The starting design is a helical minibinder of 76 residues, and how it sits on its target, the ribonuclease VapC from Alphaproteobacteria, cannot be predicted with confidence. All structures and binding effects here are inferred by computation rather than observed.

Target sequence: MTRAEPLFLFDSNSCIYLINGTSLTLAARVEACDEGSIVTSAIAYAEVMIGARRQEVVEQASRLFGIIRPLPFDDAAAISYTSLPFRRGSFDRLIAAHAVSLGLTLVTNNECDFADIPGLRVENWTR

Starting design: SIEILMEMAKGSLIYFIFRRLEKEQTIARKRGESLAEPLREMISTVKVLASTTKNEKLKKLYEESIKILEEMLKEQ

Predicted structure:
């Protein structure tokens, strides 16, 4: 019932690290957050689910997304994407644009990939 | 047992940590190896979570999990 407002948006790799249970640091940081404060993008959901089908772990991935809700990639996210410094197209850039459009902190283990995006807060919870 | 841990942890992200332990158990059984080292690592991990969480429900979950994990370690 009492969900916090979102603060953090997870990229695809951060979701994968949770599903695999391979980072204690990430797990501890997530458990410290209020319920509902961590979300992800529908773009990240799609990328993770494609991999989950190939590896036959769809149920595990679906369980994660019942906890970390994927948000729709809407026109505000698309508009933010057109305003980013251009790089070759990638799911990572769409996900970053989604975080920008929502005013959320992007959680990723590749923070250098987003250093060119002014005003985007980026954190690495695996370190 | 791990099945009890996973059932207790449904709805929490620690479920994925216990699921990893289940995979370790499967591997250890196939190789005729002890589960003791994975269990010690898991107990250390869950103790850290129990000591750092401010959520009383999660703290109780972690403490109960430690009891079960320690019993499993004694059986190795």
């Amino acid at each position: 019932m009492t969900r916090a407002e979102p603060l953090f948006l997870f990229d695809s790799n951060s979701c994968i690290y949770l599903i695999n249970g391979t980072s204690l640091t990430l797990a501890a940081r997530v458990e410290a957050c209020d319920e509902g404060s961590i979300v992800t993008s529908a773009i990240a959901y799609a990328e993770v689910m494609i991999g989950a089908r190939r590896q036959e772990v769809v149920e595990q991935a679906s369980r994660l997304f019942g906890i970390i809700r994927p948000l729709p990639f809407d026109d505000a996210a698309a508009i933010s994407y057109t305003s980013l410094p251009f790089r070759r197209g990638s799911f990572d850039r769409l996900i970053a644009a989604h975080a920008v459009s929502l005013g959320l902190t992007l959680v990723t283990n590749n923070e250098c990939d987003f250093a060119d995006i002014p005003g985007l807060r980026v954190e690495n919870w695996t370190r | 047992s791990i099945e009890i841990l996973m059932e207790m942890a449904k709805g929490s992200l620690i479920y994925f940590i216990f699921r990893r332990l289940e995979k370790e158990q499967t591997i250890a059984r196939k190789r005729g190896e002890s589960l003791a080292e994975p269990l010690r690592e898991m107990i250390s991990t869950v103790k850290v979570l129990a000591s750092t969480t401010k959520n009383e429900k999660l703290k109780k979950l972690y403490e109960e999990s430690i009891k079960i994990l320690e019993e499993m370690l004694k059986e190795q």

Each trial alters the working design, the best binder so far.

Problem: Should p.Arg20Trp, in helix 2, be adopted or avoided?

Solution: Avoided on this design, as predicted binding drops. An aromatic ring replaces a positive charge, but neither version has a reliable pose to explain the loss.

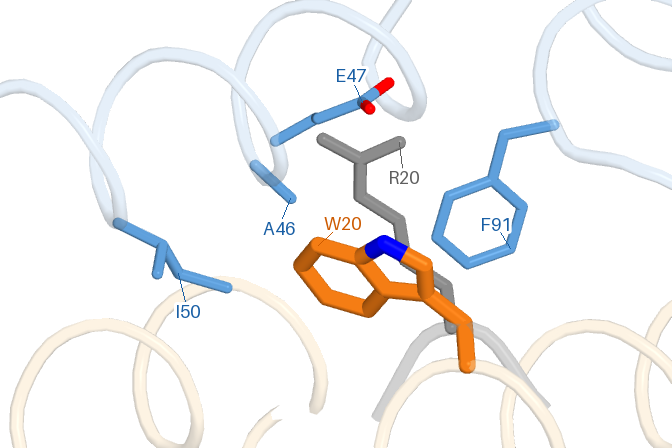
The p.Arg20Trp site, with the old binder laid onto the new pose, shows the old side chain in gray, the new in orange, and target Ala46, Glu47, Ile50 and Phe91 in blue. Each close-up shows one of several predicted models, with close polar atoms joined by dashes; only those that persist from model to model count as bonds in the text.

Problem: Would p.Tyr15Ala, in helix 2, be expected to raise or lower binding?

Solution: Lower it, most likely. Losing the ring may remove packing surface, although the contacts are uncertain.

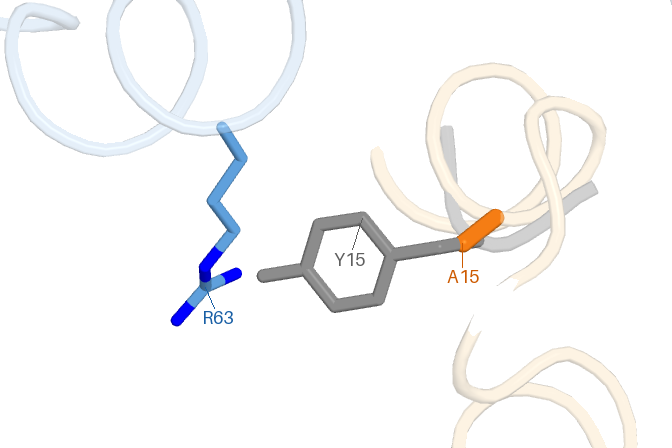
Substitution p.Tyr15Ala is shown with target Arg63.

Problem: Can you tell whether p.Leu49Gly, in helix 3, weakens or strengthens the binder's grip?

Solution: It weakens the predicted grip. Glycine tends to destabilize helices, a possible cause that the uncertain pose cannot confirm.

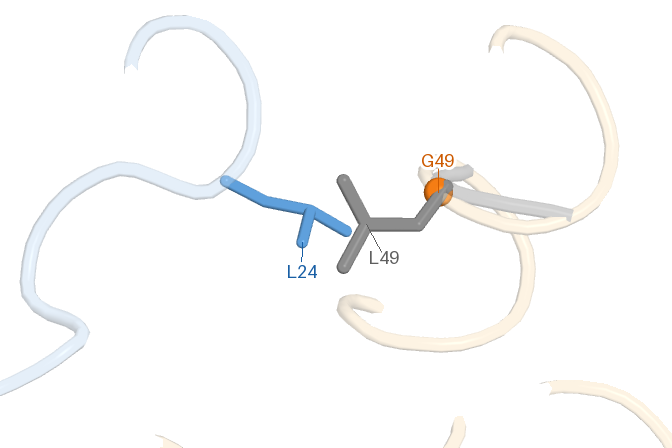
Substitution p.Leu49Gly is overlaid on the old binder, with target Leu24.

Problem: Is the p.Phe16Met variant, altered in helix 2, predicted to bind more strongly?

Solution: No, more weakly. A flexible chain replaces a rigid ring, with no dependable contacts to interpret.

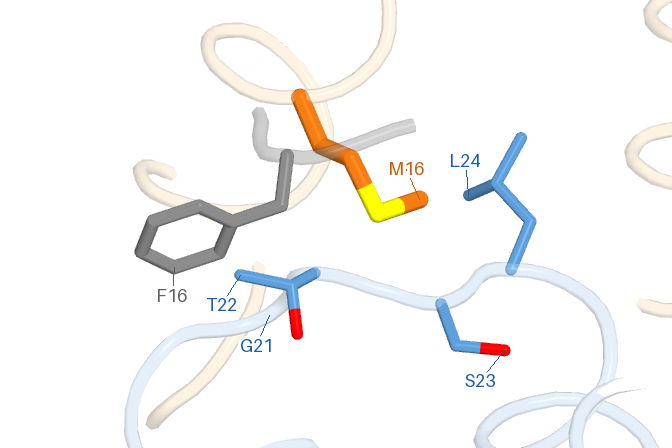
Substitution p.Phe16Met is overlaid on the old binder, with target Gly21 through Leu24.

Problem: Consider p.Lys10Tyr, in a loop. Does it raise, lower or preserve binding?

Solution: It lowers computed binding. The loop trades a charge for a ring, but the binder's placement remains unresolved.

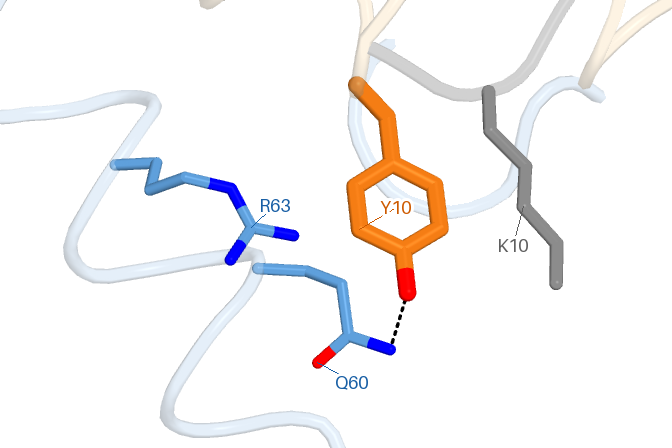
Substitution p.Lys10Tyr is overlaid on the old binder, with target Gln60 and Arg63.

Problem: Does p.Arg20Gln strengthen or weaken the complex?

Solution: It weakens the modelled complex. Glutamine stays polar while dropping the charge, and no trustworthy pose shows why that matters.

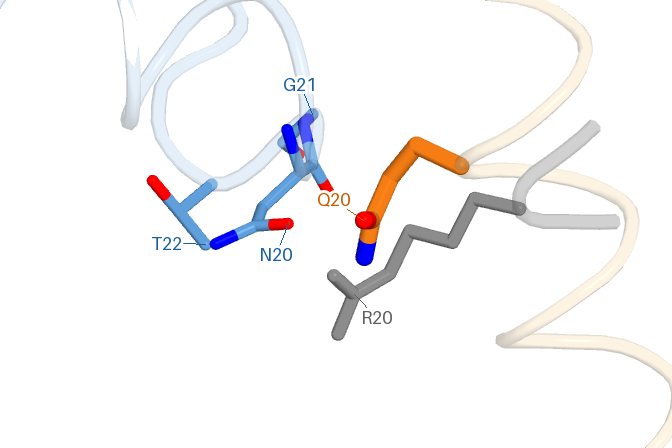
Substitution p.Arg20Gln is shown with target Asn20, Gly21 and Thr22.

Problem: Should p.Arg19Glu, in helix 2, be adopted or avoided?

Solution: Avoided, since predicted binding falls. The charge reverses, but its partners on the target cannot be assigned.

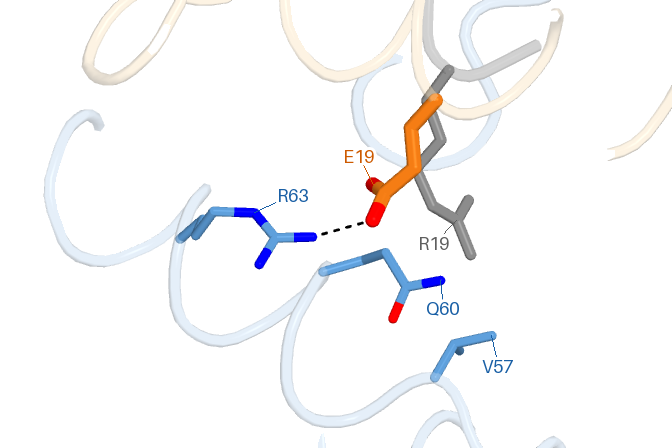
Substitution p.Arg19Glu is shown with target Val57, Gln60 and Arg63.

Problem: Would p.Arg19Gln with p.Tyr62Lys, the latter in helix 4, be expected to raise or lower binding?

Solution: Lower it, most likely. The pose is unsettled and the two effects cannot be separated. The starting sequence remains the working design.

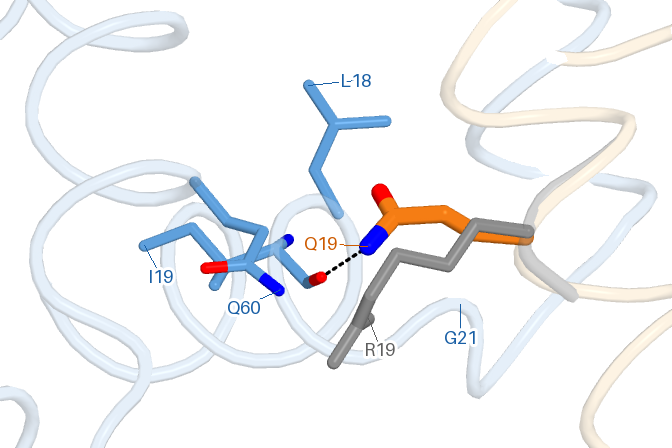
Substitution p.Arg19Gln is overlaid on the old binder, with target Leu18, Ile19, Gly21 and Gln60.

Problem: Can you tell whether p.Ile14Leu, in helix 2, weakens or strengthens the grip?

Solution: It strengthens the predicted grip and is carried forward. The binder now takes a credible pose, although its Leu14 only grazes target Leu24. So slight a contact explains little; leucine's greater preference for helices may contribute.

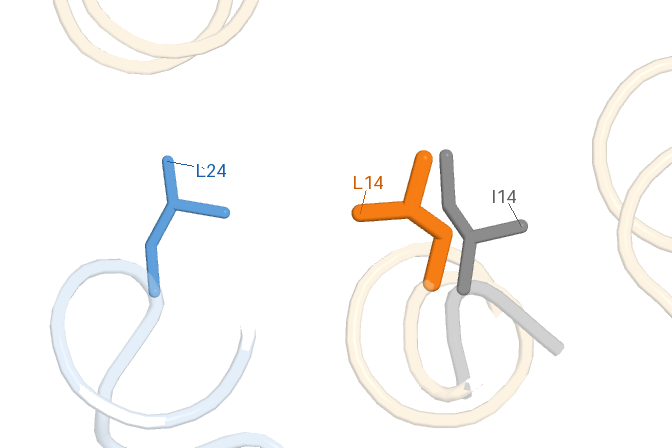
Substitution p.Ile14Leu is shown with target Leu24.

Problem: Is the p.Arg20Trp variant of this new working design predicted to bind more strongly?

Solution: Yes, far more strongly, and it is kept. Binder Arg20 hydrogen-bonds to the backbone of target Asn20 and rests against Gly21 and Thr22, whereas the tryptophan lies across target Gly21, Ser23 and Leu24.

Nearby, target Glu31 gains a hydrogen bond to the backbone of binder Leu14 and loses those to binder Ser12 and the Leu13 backbone. Binder Ile17 meets target Ala28 and Glu31, while binder Leu13 leaves target Leu18. The same substitution hurts the starting design, so the broad ring may help only once binder Leu14 has settled the pose.

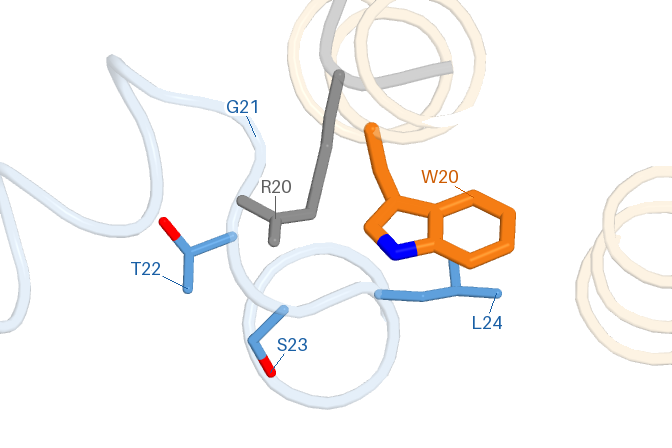
Substitution p.Arg20Trp is overlaid on the old binder, with target Gly21 through Leu24.

Problem: Consider p.Leu13Ala in helix 2 with p.Met42Val in helix 3. Do they raise, lower or preserve binding?

Solution: They raise predicted binding, and both join the working design. Binder Leu13 touches target Val30, Ile67 and Ile68; the alanine touches Val30 and Glu31 and restores the backbone hydrogen bond to Glu31. Binder Val42, like the methionine, contacts target Leu24.

Binder Ile17 trades target Glu31 for Leu24, which binder Glu41 and Thr45 no longer touch. Smaller side chains may let the helices seat better, but neither substitution can be credited alone.

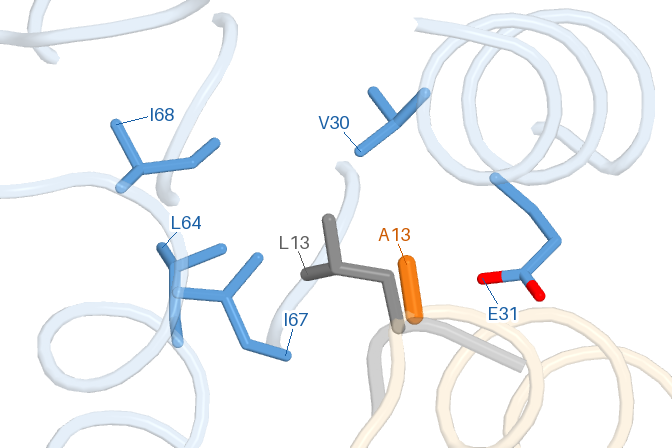
Substitution p.Leu13Ala is shown with target Val30, Glu31, Leu64, Ile67 and Ile68.

Problem: Does p.Leu49Asn strengthen or weaken the complex?

Solution: It greatly weakens the modelled complex and is discarded. Binder Leu49 leans on target Glu31 and Ala32. With asparagine the binder sits differently, and the new residue touches target Ala27 and hydrogen-bonds to the backbones of Gly21 and Ser23. Since glycine also fares worse here, leucine's nonpolar bulk probably helps position helix 3.

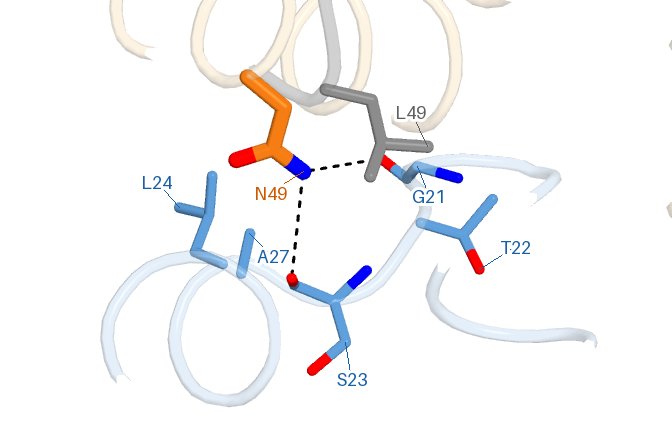
Substitution p.Leu49Asn is overlaid on the old binder, with target Gly21 through Leu24 and Ala27.

Problem: Should p.Ala13Tyr be adopted or avoided?

Solution: Either would do, as predicted binding is about the same; alanine stays. Tyrosine keeps target Val30, gives up Glu31 and reaches Cys33, Glu35, Ile38 and Ile67. Its backbone hydrogen-bonds to target Glu35, and it also bonds to the backbones of Gly36, Ser37 and Ile38.

Binder Leu14 gains packing against target Glu31, and binder Tyr15 and Phe16 against target Ile67, but some contacts with target Gln60 and Arg63 disappear. Gains and losses may cancel.

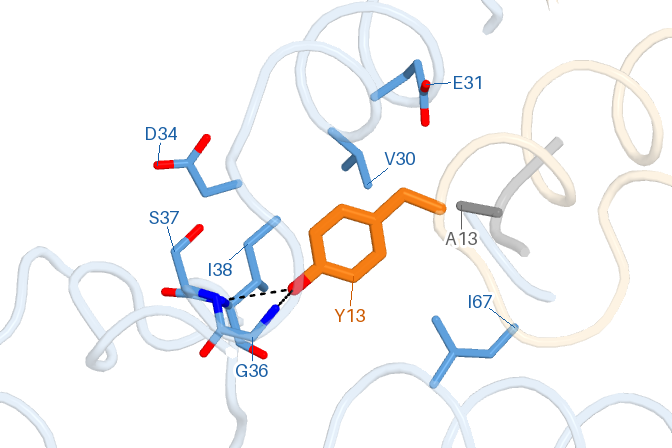
Substitution p.Ala13Tyr is shown with target residues including Val30, Glu31, Gly36, Ser37, Ile38 and Ile67.

Problem: Relative to the working design, would p.Lys10Thr with p.Phe16Ile be expected to raise or lower binding?

Solution: Lower it sharply, by prediction, so neither is kept. Binder Lys10 touches target Arg63 despite their like charges, while threonine finds no lasting partner. Binder Phe16 contacts target Leu18, Arg63 and Leu64; isoleucine reaches Leu18 and Ala27.

Binder Tyr15 and Arg19 both lose target Gln60, and binder Lys23 exchanges contact with target Gly21 for a hydrogen bond to the Asn20 backbone. Lost aromatic packing may outweigh any relief of repulsion, though neither substitution is tested alone.

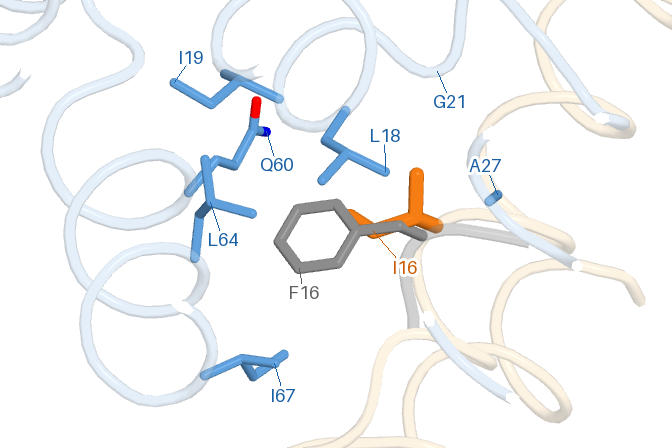
Substitution p.Phe16Ile is shown with target residues including Leu18, Ala27, Gln60 and Leu64.

Problem: Can you tell whether p.Arg19Leu with p.Trp20Phe weakens or strengthens the grip?

Solution: Neither; the predicted grip is essentially unchanged, and the working design stands. Binder Arg19 hydrogen-bonds to the backbone of target Ile19 and touches Gln60, whereas leucine meets Gly21. Phenylalanine retains tryptophan's contacts with target Gly21 and Leu24 but misses Ser23.

Binder Thr45 regains target Leu24, and binder Lys23 loses target Gly21. In this pairing, a smaller ring seems sufficient.

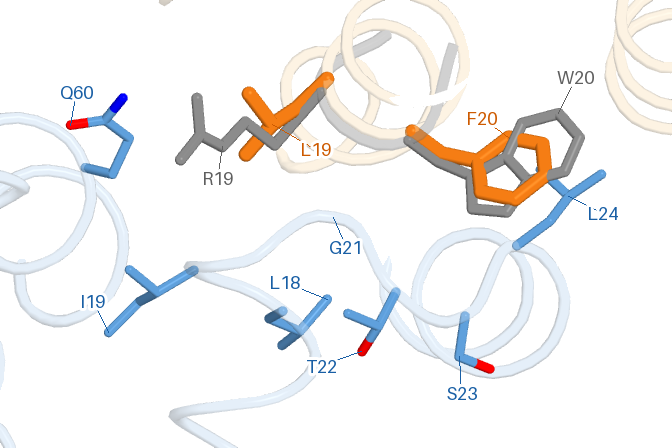
Substitutions p.Arg19Leu and p.Trp20Phe are shown with target residues including Ile19, Gly21, Ser23, Leu24 and Gln60.

Problem: Is the variant with p.Ala13Ser and p.Tyr15Met predicted to bind more strongly?

Solution: No, it appears comparable and is not carried forward. Serine hydrogen-bonds to target Glu31 in place of alanine's packing and backbone bond. Methionine keeps tyrosine's contact with target Arg63 but loses Gln60.

Binder Leu14 gains packing against target Glu31, and binder Phe16 against target Ala27 and Ile67. Binder Lys10 and Phe16 leave target Arg63, and binder Trp20 leaves target Gly21. These exchanges plausibly balance.

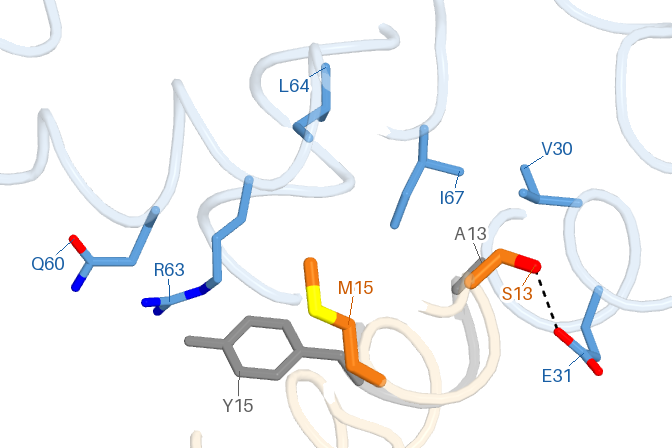
Substitutions p.Ala13Ser and p.Tyr15Met are shown with target residues including Val30, Glu31, Gln60 and Arg63.

The best design overall carries p.Leu13Ala, p.Ile14Leu, p.Arg20Trp and p.Met42Val. It is predicted to bind far better than the start, with a confidently modelled interface.

Final design: SIEILMEMAKGSALYFIFRWLEKEQTIARKRGESLAEPLREVISTVKVLASTTKNEKLKKLYEESIKILEEMLKEQ

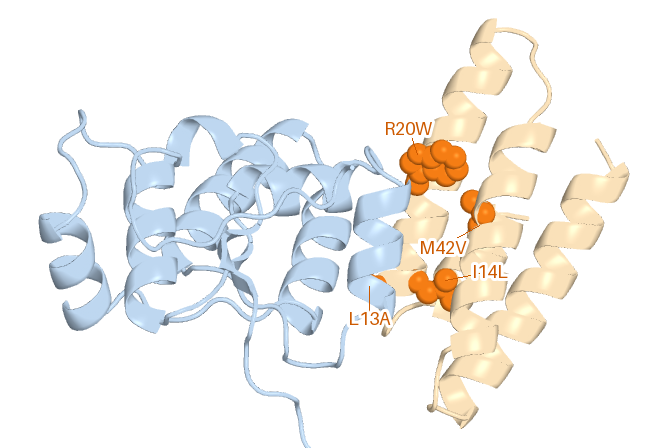
The whole final complex shows the target in pale blue, the binder in pale orange, and side chains that differ from the start as orange spheres.

Against this target, the predictions favor an interface carried by helix 2. With leucine at binder position 14, they favor an aromatic ring at 20 over target Gly21 and Leu24, with nonpolar binder Ile17 and Val42 also covering that leucine. Binder Phe16 lies against target Leu18, Arg63 and Leu64, while binder Tyr15 and Arg19 meet target Gln60. Target Glu31 takes hydrogen bonds from the binder backbone at 13 and 14 and from binder Tyr62, with binder Leu49 alongside.

Binder position 13 appears tolerant, accepting alanine, tyrosine or, together with Met15, serine. The predictions argue against glycine or asparagine at 49 and against combining p.Lys10Thr with p.Phe16Ile. On the less certain evidence of the starting design, they also disfavor tyrosine at 10, alanine at 15, methionine at 16, glutamate at 19, glutamine at 20, and p.Arg19Gln paired with p.Tyr62Lys.